Tuning a nanobody against plastocyanin

The target is plastocyanin from Betaproteobacteria: MQRRPFFGLLALPVSAAALLAPRVGAQSRAPHEVTISGMQFMPAELQVQSGETVRWTNQEKRTSHSLLFADQPESERLLPGEHWERRFDQAGDYPYVCGPHPDMKGRILVR

The starting nanobody, numbered sequentially rather than by an antibody scheme: QVQLQESGGGLVQAGGSLRLSCAASGSDFTLLNSGWYRQAPGKEREQVAGITRGGKTFYADSVKGRFTISRDNDTVYLQMNSLKPEDTAVYYCAALVVLVSSPSGLYLYWGQGTQVTVSS

Folding the sequences together gives this model.
């Protein structure tokens, strides 16, 4: 017998909880991707659900970029190859620009 | 359109203080996110401080505890205390706005800059 007979709570629901655990949430938590290349956000307009995350990846060779939304500070500058993420918890319309390149525009629609 | 007018720059000795002002004016607009950037000779422009419409503030690590951003209506202020020679730069006001004539997008406007020189 192990040190604690109730450790035979192997039936303990750790396994059943794992079966009941919403592994489904992991799929719904995968970030949506926006690529930054050619002085553009691709896609420029992206629709997500509340609680989902968007990931911006800078695929330029030389140019740095940033994300500037109305409701928070400008992101750190993203050097080529770097990424930045934001989770959107509230439904709404979230337009943004690149700080150094304000003609680069994007939009996140959150339901 | 929107114009940003900076004022308050100048020459000051190390340890001194300056207060920068940025007045936004123009066609009907809503000021959302605004702040101050600086550019020293030979360096890239960097964000110094910012303030959102809701009053949330943020600062570069190099100025935390010394600089204070505030806003009164469409005028943004930067109080700069304990100035150091490395704070010498052209300071630019920047504002992210929504225009009444084009409410679906954001627009970023810049002032023309004001020189701040901190002598040792």
């Amino acid at each position: 017998m192990q040190r604690r007979p109730f450790f035979g709570l192997l039936a303990l629901p750790v396994s059943a909880a794992a079966l009941l655990a919403p592994r489904v949430g992991a799929q719904s938590r995968a970030p949506h991707e926006v690529t930054i290349s050619g002085m553009q956000f691709m896609p420029a307009e992206l629709q997500v659900q509340s609680g989902e995350t968007v990931r911006w990846t800078n695929q330029e060779k030389r140019t740095s970029h940033s994300l500037l939304f109305a409701d928070q500070p400008e992101s750190e500058r993203l050097l080529p190859g770097e990424h930045w993420e934001r989770r959107f918890d509230q439904a709404g319309d979230y337009p943004y620009v690149c700080g150094p390149h304000p003609d680069m525009k994007g939009r996140i629609l959150v339901r | 359109q929107v114009q940003l007018q900076e004022s308050g720059g100048g020459l000051v000795q190390a340890g001194g203080s300056l207060r920068l002002s940025c007045a936004a004016s123009g066609s009907d607009f809503t000021l959302l996110n605004s702040g101050w950037y600086r550019q020293a000779p030979g360096k890239e422009r960097e964000q110094v401080a910012g303030i959102t419409r809701g009053g949330k503030t943020f600062y570069a690590d190099s100025v935390k505890g010394r600089f204070t951003i505030s806003r009164d209506n469409d005028t943004v202020y930067l109080q700069m205390n304990s100035l150091k020679p490395e704070d010498t730069a052209v300071y630019y006001c920047a504002a992210l706005v929504v225009l009444v004539s084009s409410p679906s997008g954001l627009y970023l406007y810049w002032g023309q800059g004001t020189q701040v020189t901190v002598s040792s």

Every structure and every change in binding described here is a computational prediction, unconfirmed by measurement.

Q: Would you expect isoleucine in place of the binder's Leu32, together with glycine in place of Leu108, to loosen its hold on the target?

A: Yes, the predicted hold loosens sharply, and the starting design remains the incumbent, the best so far. In that design, Leu32 in CDR1 rests on the target's Ala70, and Leu108 in CDR3 covers the target's Leu68, Gly99 and Pro102. The variant has no reliable pose. Glycine removes a whole hydrophobic side chain, a plausible cause, but this step cannot separate the two substitutions.

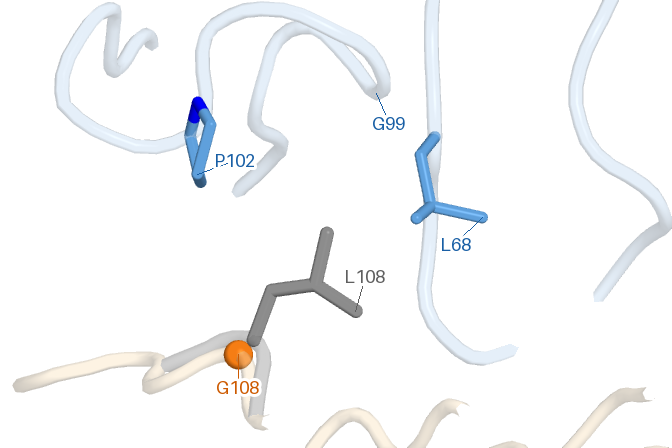
Glycine in place of Leu108, overlaid on the earlier pose near the target's Leu68, Gly99 and Pro102, with the old side chain gray, the new residue orange and the target blue. Each close-up shows one of several predicted models, with close polar atoms joined by dashes; some don't hold up in repeat predictions, and the text doesn't count them.

Q: Which better describes the variant with tryptophan in place of Leu32: a stronger binder than the incumbent, or a weaker one?

A: A much weaker one, by prediction. Leucine's contact with the target's Ala70 gives way to a complex that cannot be placed with confidence. The broad indole ring may be too large for this spot.

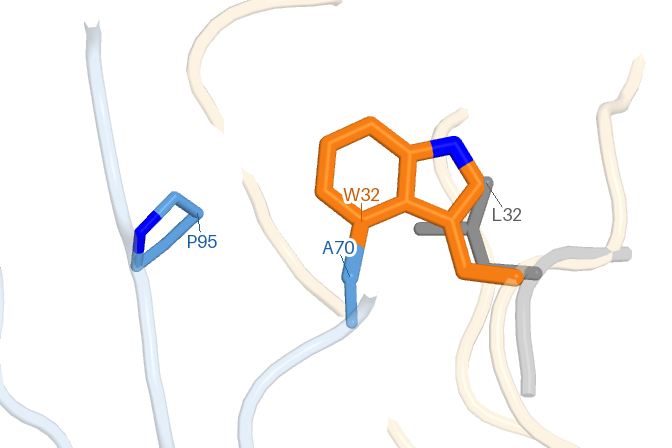
Tryptophan in place of Leu32, with the target's Ala70 and Pro95.

Q: How would binding shift if the binder took on phenylalanine in place of Leu96, in CDR3?

A: It would likely weaken a great deal. Leu96 nestles against the target's Leu68 and Ala70, and with phenylalanine no dependable pose emerges. Both side chains are hydrophobic, so the trouble is probably the size and flatness of the ring.

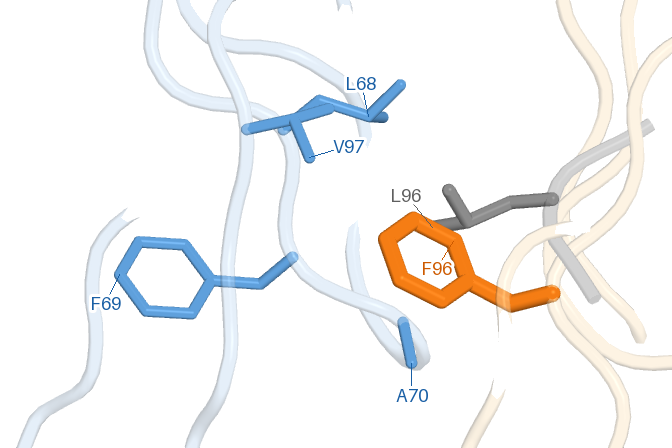
Phenylalanine in place of Leu96, with the target's Leu68, Phe69, Ala70 and Val97.

Q: How does the variant with valine in place of Leu108 fare against the incumbent?

A: It fares worse in the prediction, and its pose is uncertain. Valine is a carbon shorter and branches next to the backbone, so it may fail to span the target's Leu68, Gly99 and Pro102 as leucine does.

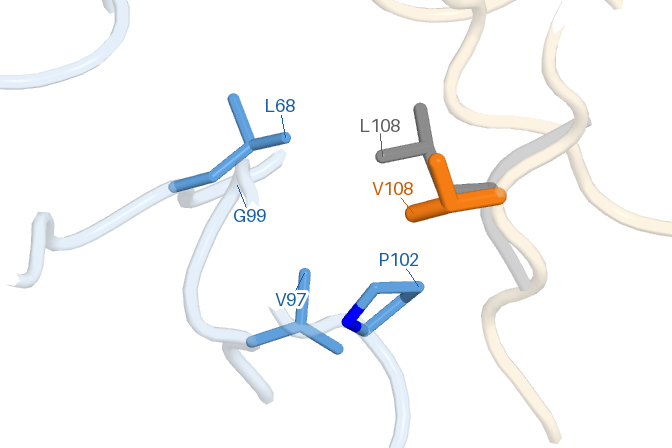
Valine in place of Leu108, with the target's Leu68, Val97, Gly99 and Pro102.

Q: Would you expect isoleucine in place of Leu96 to loosen the binder's hold?

A: Yes, it is predicted to loosen. Isoleucine still meets the target's Leu68 but misses Ala70, and the binder's Leu108 slips off the target's Gly99. Since isoleucine and leucine are isomers, the position of the branch seems to matter here, beyond size alone.

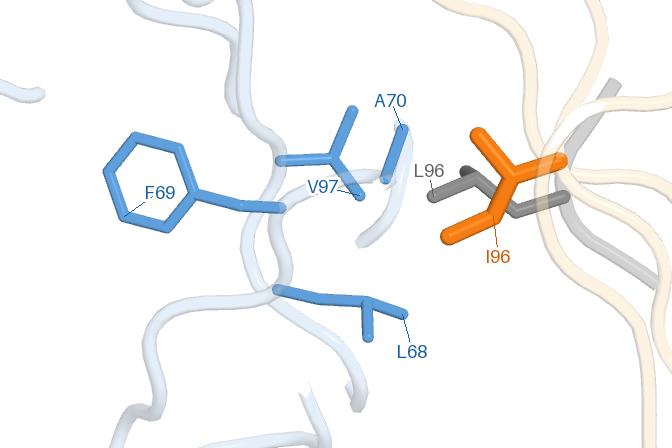
Isoleucine in place of Leu96, with the target's Leu68, Phe69, Ala70 and Val97.

Q: Is the variant with glutamate in place of Leu108 a stronger binder than the incumbent, or a weaker one?

A: A far weaker one, as modelled, with no trustworthy pose. Leucine's partners on the target, Leu68, Gly99 and Pro102, offer no positive charge. A carboxylate buried there would presumably give up its water and get little in return.

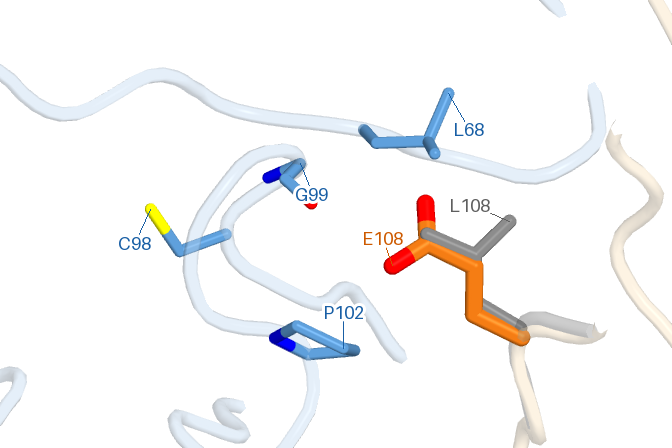
Glutamate in place of Leu108, overlaid on the earlier pose with the target's Leu68, Cys98, Gly99 and Pro102.

Q: How would binding shift with glutamine in place of Thr52, in CDR2?

A: It would likely weaken sharply. Thr52 only grazes the target's loop at Ala70, Asp71 and Gln72, yet the glutamine variant finds no convincing pose. A light contact need not mean spare room, and the longer side chain may crowd the loop.

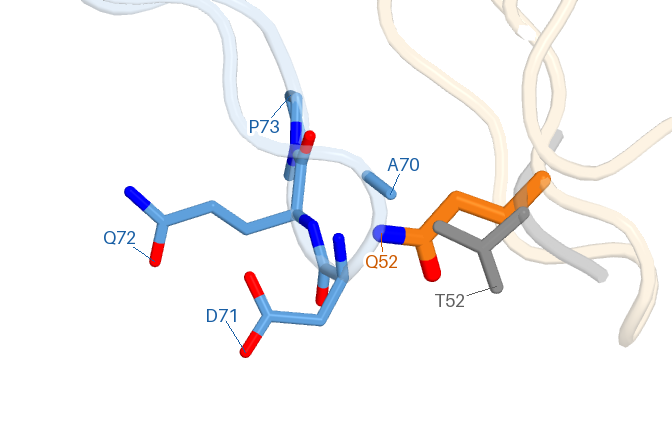
Glutamine in place of Thr52, with the target's Ala70, Asp71, Gln72 and Pro73.

Q: How does the variant with phenylalanine in place of Leu106, in CDR3, fare?

A: It is predicted to fare worse. Leu106 lies on the target's strand residues Pro95 and Tyr96, and its backbone hydrogen-bonds to the target's Lys105. Phenylalanine keeps Pro95 and reaches Ala70, but gives up Tyr96 and the hydrogen bond. The binder's Leu96 also loses the target's Leu68, and its Leu108 loses Gly99, suggesting that the ring unseats neighbouring parts of CDR3.

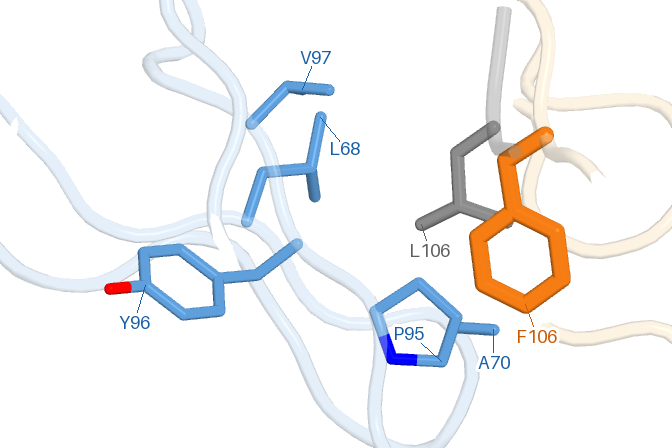
Phenylalanine in place of Leu106, with the target's Leu68, Ala70, Pro95, Tyr96 and Val97.

Q: Would you expect isoleucine in place of Thr52, together with glycine in place of Ser104, to loosen the hold?

A: No, the predicted hold tightens, and this variant becomes the incumbent. Ile52 settles against the target's Asp71, which threonine only brushed. Position 104, in CDR3, makes no lasting contact with either side chain, though glycine could let the loop bend more favorably. Neither substitution can be given the credit on this evidence.

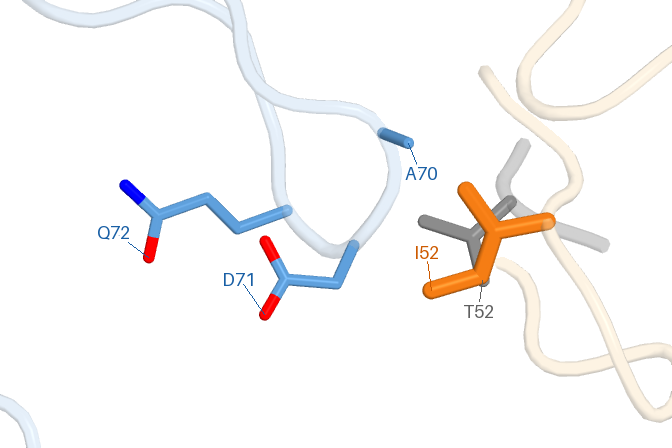
Isoleucine in place of Thr52, with the target's Ala70, Asp71 and Gln72.

Q: With tyrosine in place of Leu106 and tryptophan in place of Leu108, is the binder stronger than the incumbent, or weaker?

A: Much weaker, by prediction. Tyr106 keeps the target's Pro95 but loses Tyr96 and the backbone bond to Lys105, as phenylalanine did. Trp108 holds on to the target's Leu68, Val97 and Pro102 but not Gly99. The binder's Trp110 gains a contact with Pro102, apparently too little to compensate. Either ring, or both, may be disturbing the fit.

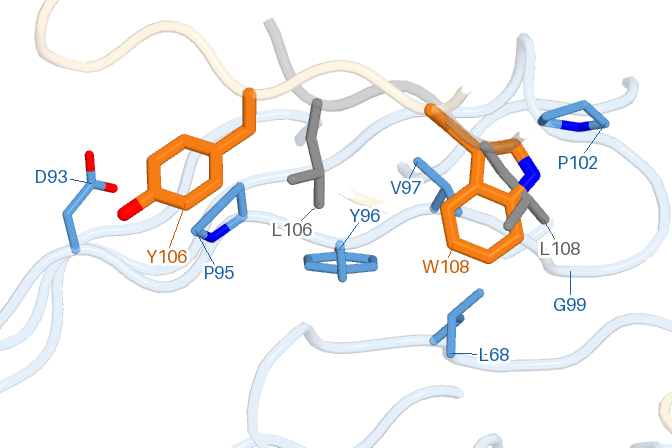
Tyrosine in place of Leu106 and tryptophan in place of Leu108, with target residues including Leu68, Pro95, Tyr96, Val97 and Pro102.

Q: How would binding shift if the binder took on isoleucine in place of Leu32 and valine in place of Ile52?

A: It would probably not shift appreciably, so the incumbent stays. Ile32 still touches the target's Ala70 and Val52 still touches Asp71, although the binder's Leu96 loses Ala70. Unless their effects cancel, both conservative substitutions are tolerated, which points to Gly108 as the likelier problem in the first step.

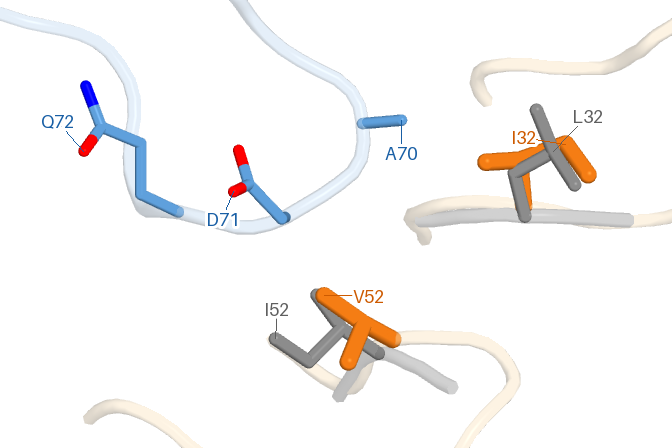
Valine in place of Ile52 and isoleucine in place of Leu32, with the target's Ala70, Asp71 and Gln72.

Q: How does the variant with valine in place of Asn33, in CDR1, compare with the incumbent?

A: It fares worse in the model. Asn33 leans on the target's Ala70 and hydrogen-bonds to the backbone of Phe69 and Gln72. Valine retains only the Ala70 contact. A branched, nonpolar side chain may sit poorly so close to polar backbone groups.

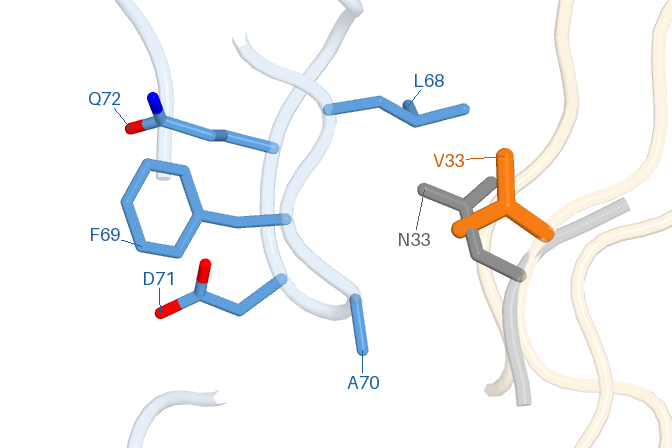
Valine in place of Asn33, with the target's loop from Leu68 to Gln72.

Q: Would you expect asparagine in place of Phe58, in CDR2, to loosen the hold?

A: Yes, it loosens in the prediction. The phenyl ring covers the target's Gln72 and Pro73, while asparagine reaches only Pro73. Elsewhere the binder's Leu32 leaves Ala70, its Ile52 leaves Asp71, and its framework Gln47 trades a hydrogen bond to the backbone of the target's Glu74 for simple packing. New hydrogen bonds from the binder's Glu44 to the target's Ser64 do not make up for this. The ring seems to steady the whole pose.

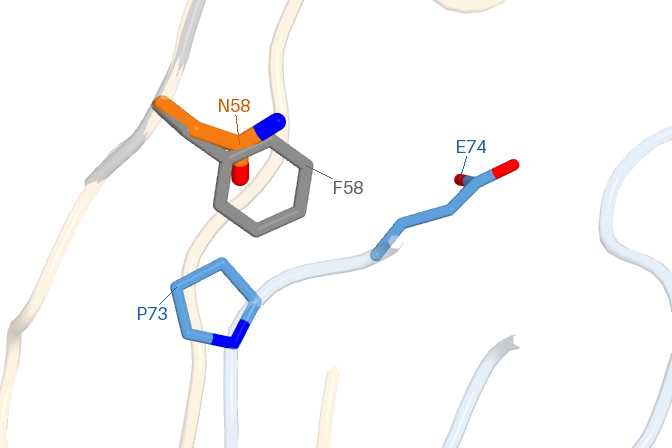
Asparagine in place of Phe58, with the old binder overlaid on the new pose beside the target's Pro73 and Glu74.

Q: Which better describes the variant with serine in place of Asn33: stronger than the incumbent, or weaker?

A: Stronger, as predicted, and it becomes the incumbent. Like valine, serine keeps the target's Ala70 and drops asparagine's hydrogen bonds, so those bonds are not essential. The binder's Ile52 now reaches the target's Gln72 and its Leu106 reaches Val97, while Phe58 loses Gln72. A small polar residue may let the surfaces settle together in a way that valine does not.

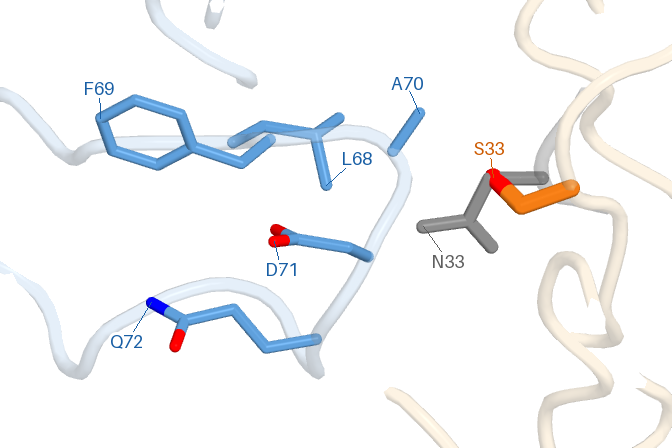
Serine in place of Asn33, with the target's loop from Leu68 to Gln72.

Q: How would binding shift with threonine in place of Ile52, restoring the original residue?

A: It would probably strengthen, and this variant takes over as the incumbent. Threonine stays against the target's Asp71 but releases Gln72, which the binder's Phe58 regains. With Ser33 present, the smaller, more polar residue may suit this loop better. That raises the possibility that Gly104 drove the earlier paired gain, although it is never tested alone.

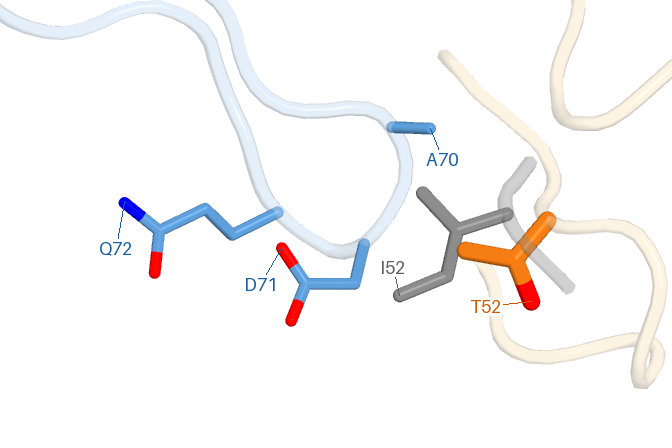
Threonine in place of Ile52, with the target's Ala70, Asp71 and Gln72.

Q: Briefly, how does the variant with tryptophan in place of Leu108 fare, this time with Leu106 unchanged?

A: It fares far worse by prediction. The incumbent's leucine sits on the target's Leu68 and Pro102, whereas the tryptophan variant has no reliable pose. Tryptophan is thus costly even without Tyr106, probably because it is too bulky.

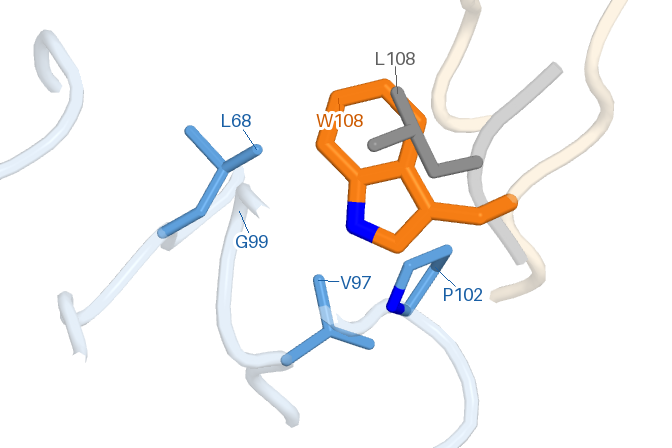
Tryptophan in place of Leu108, with the target's Leu68, Val97, Gly99 and Pro102.

Q: Would you expect valine in place of Tyr107, in CDR3, to loosen the hold?

A: Yes, the computed hold loosens greatly. Tyr107 lies against the target's Lys105, which valine scarcely reaches. An aromatic ring suits lysine's long hydrocarbon stem and positive tip, and losing that pairing could explain the drop.

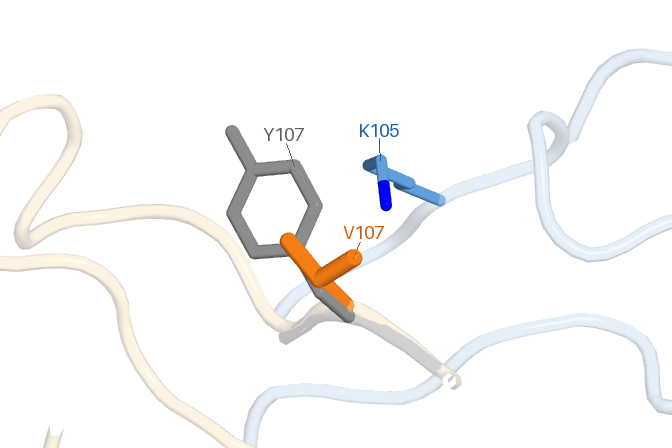
Valine in place of Tyr107, with the target's Lys105.

Q: With asparagine in place of Lys56 and methionine in place of Leu108, is the binder stronger than the incumbent, or weaker?

A: Far weaker, as modelled. Lys56 in CDR2 only skims the target's Asp71, and asparagine makes no steady contact. Met108 touches the target's Leu68 and Pro102 just as leucine does, so the contacts do not explain so large a loss. A lost attraction to the aspartate, methionine's greater flexibility, or both could contribute.

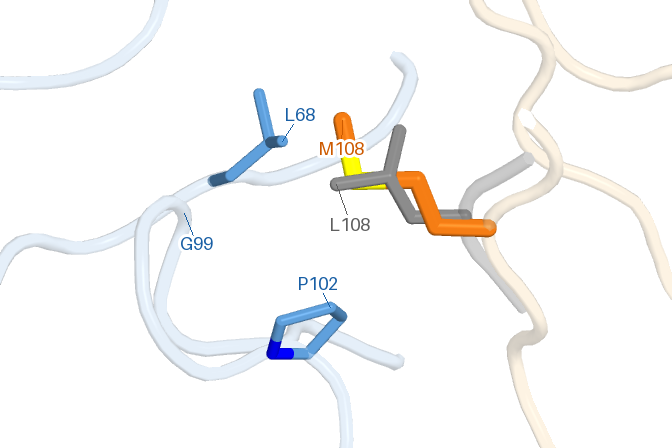
Methionine in place of Leu108, with the target's Leu68, Gly99 and Pro102.

The best design overall carries serine in place of Asn33 and glycine in place of Ser104. It has a confidently modelled interface and is predicted to bind far better than the start.

Its sequence: QVQLQESGGGLVQAGGSLRLSCAASGSDFTLLSSGWYRQAPGKEREQVAGITRGGKTFYADSVKGRFTISRDNDTVYLQMNSLKPEDTAVYYCAALVVLVSSPGGLYLYWGQGTQVTVSS

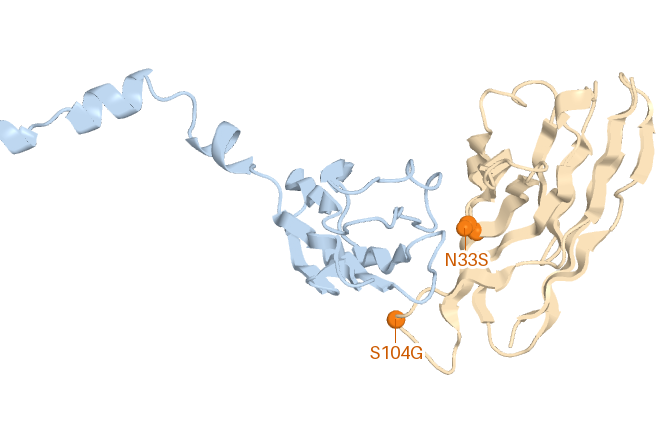
The final complex, with the target pale blue, the binder pale orange and the side chains that differ from the start as orange spheres.

So what does this plastocyanin want? The predictions favor a CDR3 with leucines at 96, 106 and 108. Leu96 covers the target's Leu68 and Ala70, Leu108 covers Leu68 and Pro102, and Leu106 lies along Pro95, Tyr96 and Val97 with its backbone bonded to Lys105. Between the last two, the binder's Tyr107 supplies a ring for that same lysine. Glycine at 104 is in the best design, though its own contribution is unproven.

Against the target's loop from Ala70 to Pro73, the predictions favor a medium aliphatic residue at binder position 32, a small polar serine at 33, a compact beta-branched residue at 52 (threonine, alongside Ser33) and an aromatic ring at 58. The framework adds polar contacts that no step tests directly: the binder's Tyr37 and Gln47 hydrogen-bond to the target's Glu74, and its Glu44 forms a salt bridge with Arg77.

The predictions disfavor aromatic rings at 32, 96, 106 and 108, beta-branching at 96 and 108, negative charge at 108, valine at 33, glutamine at 52, and the loss of the rings at 58 and 107. On this surface, the shape of a side chain appears to matter more than added hydrophobic bulk.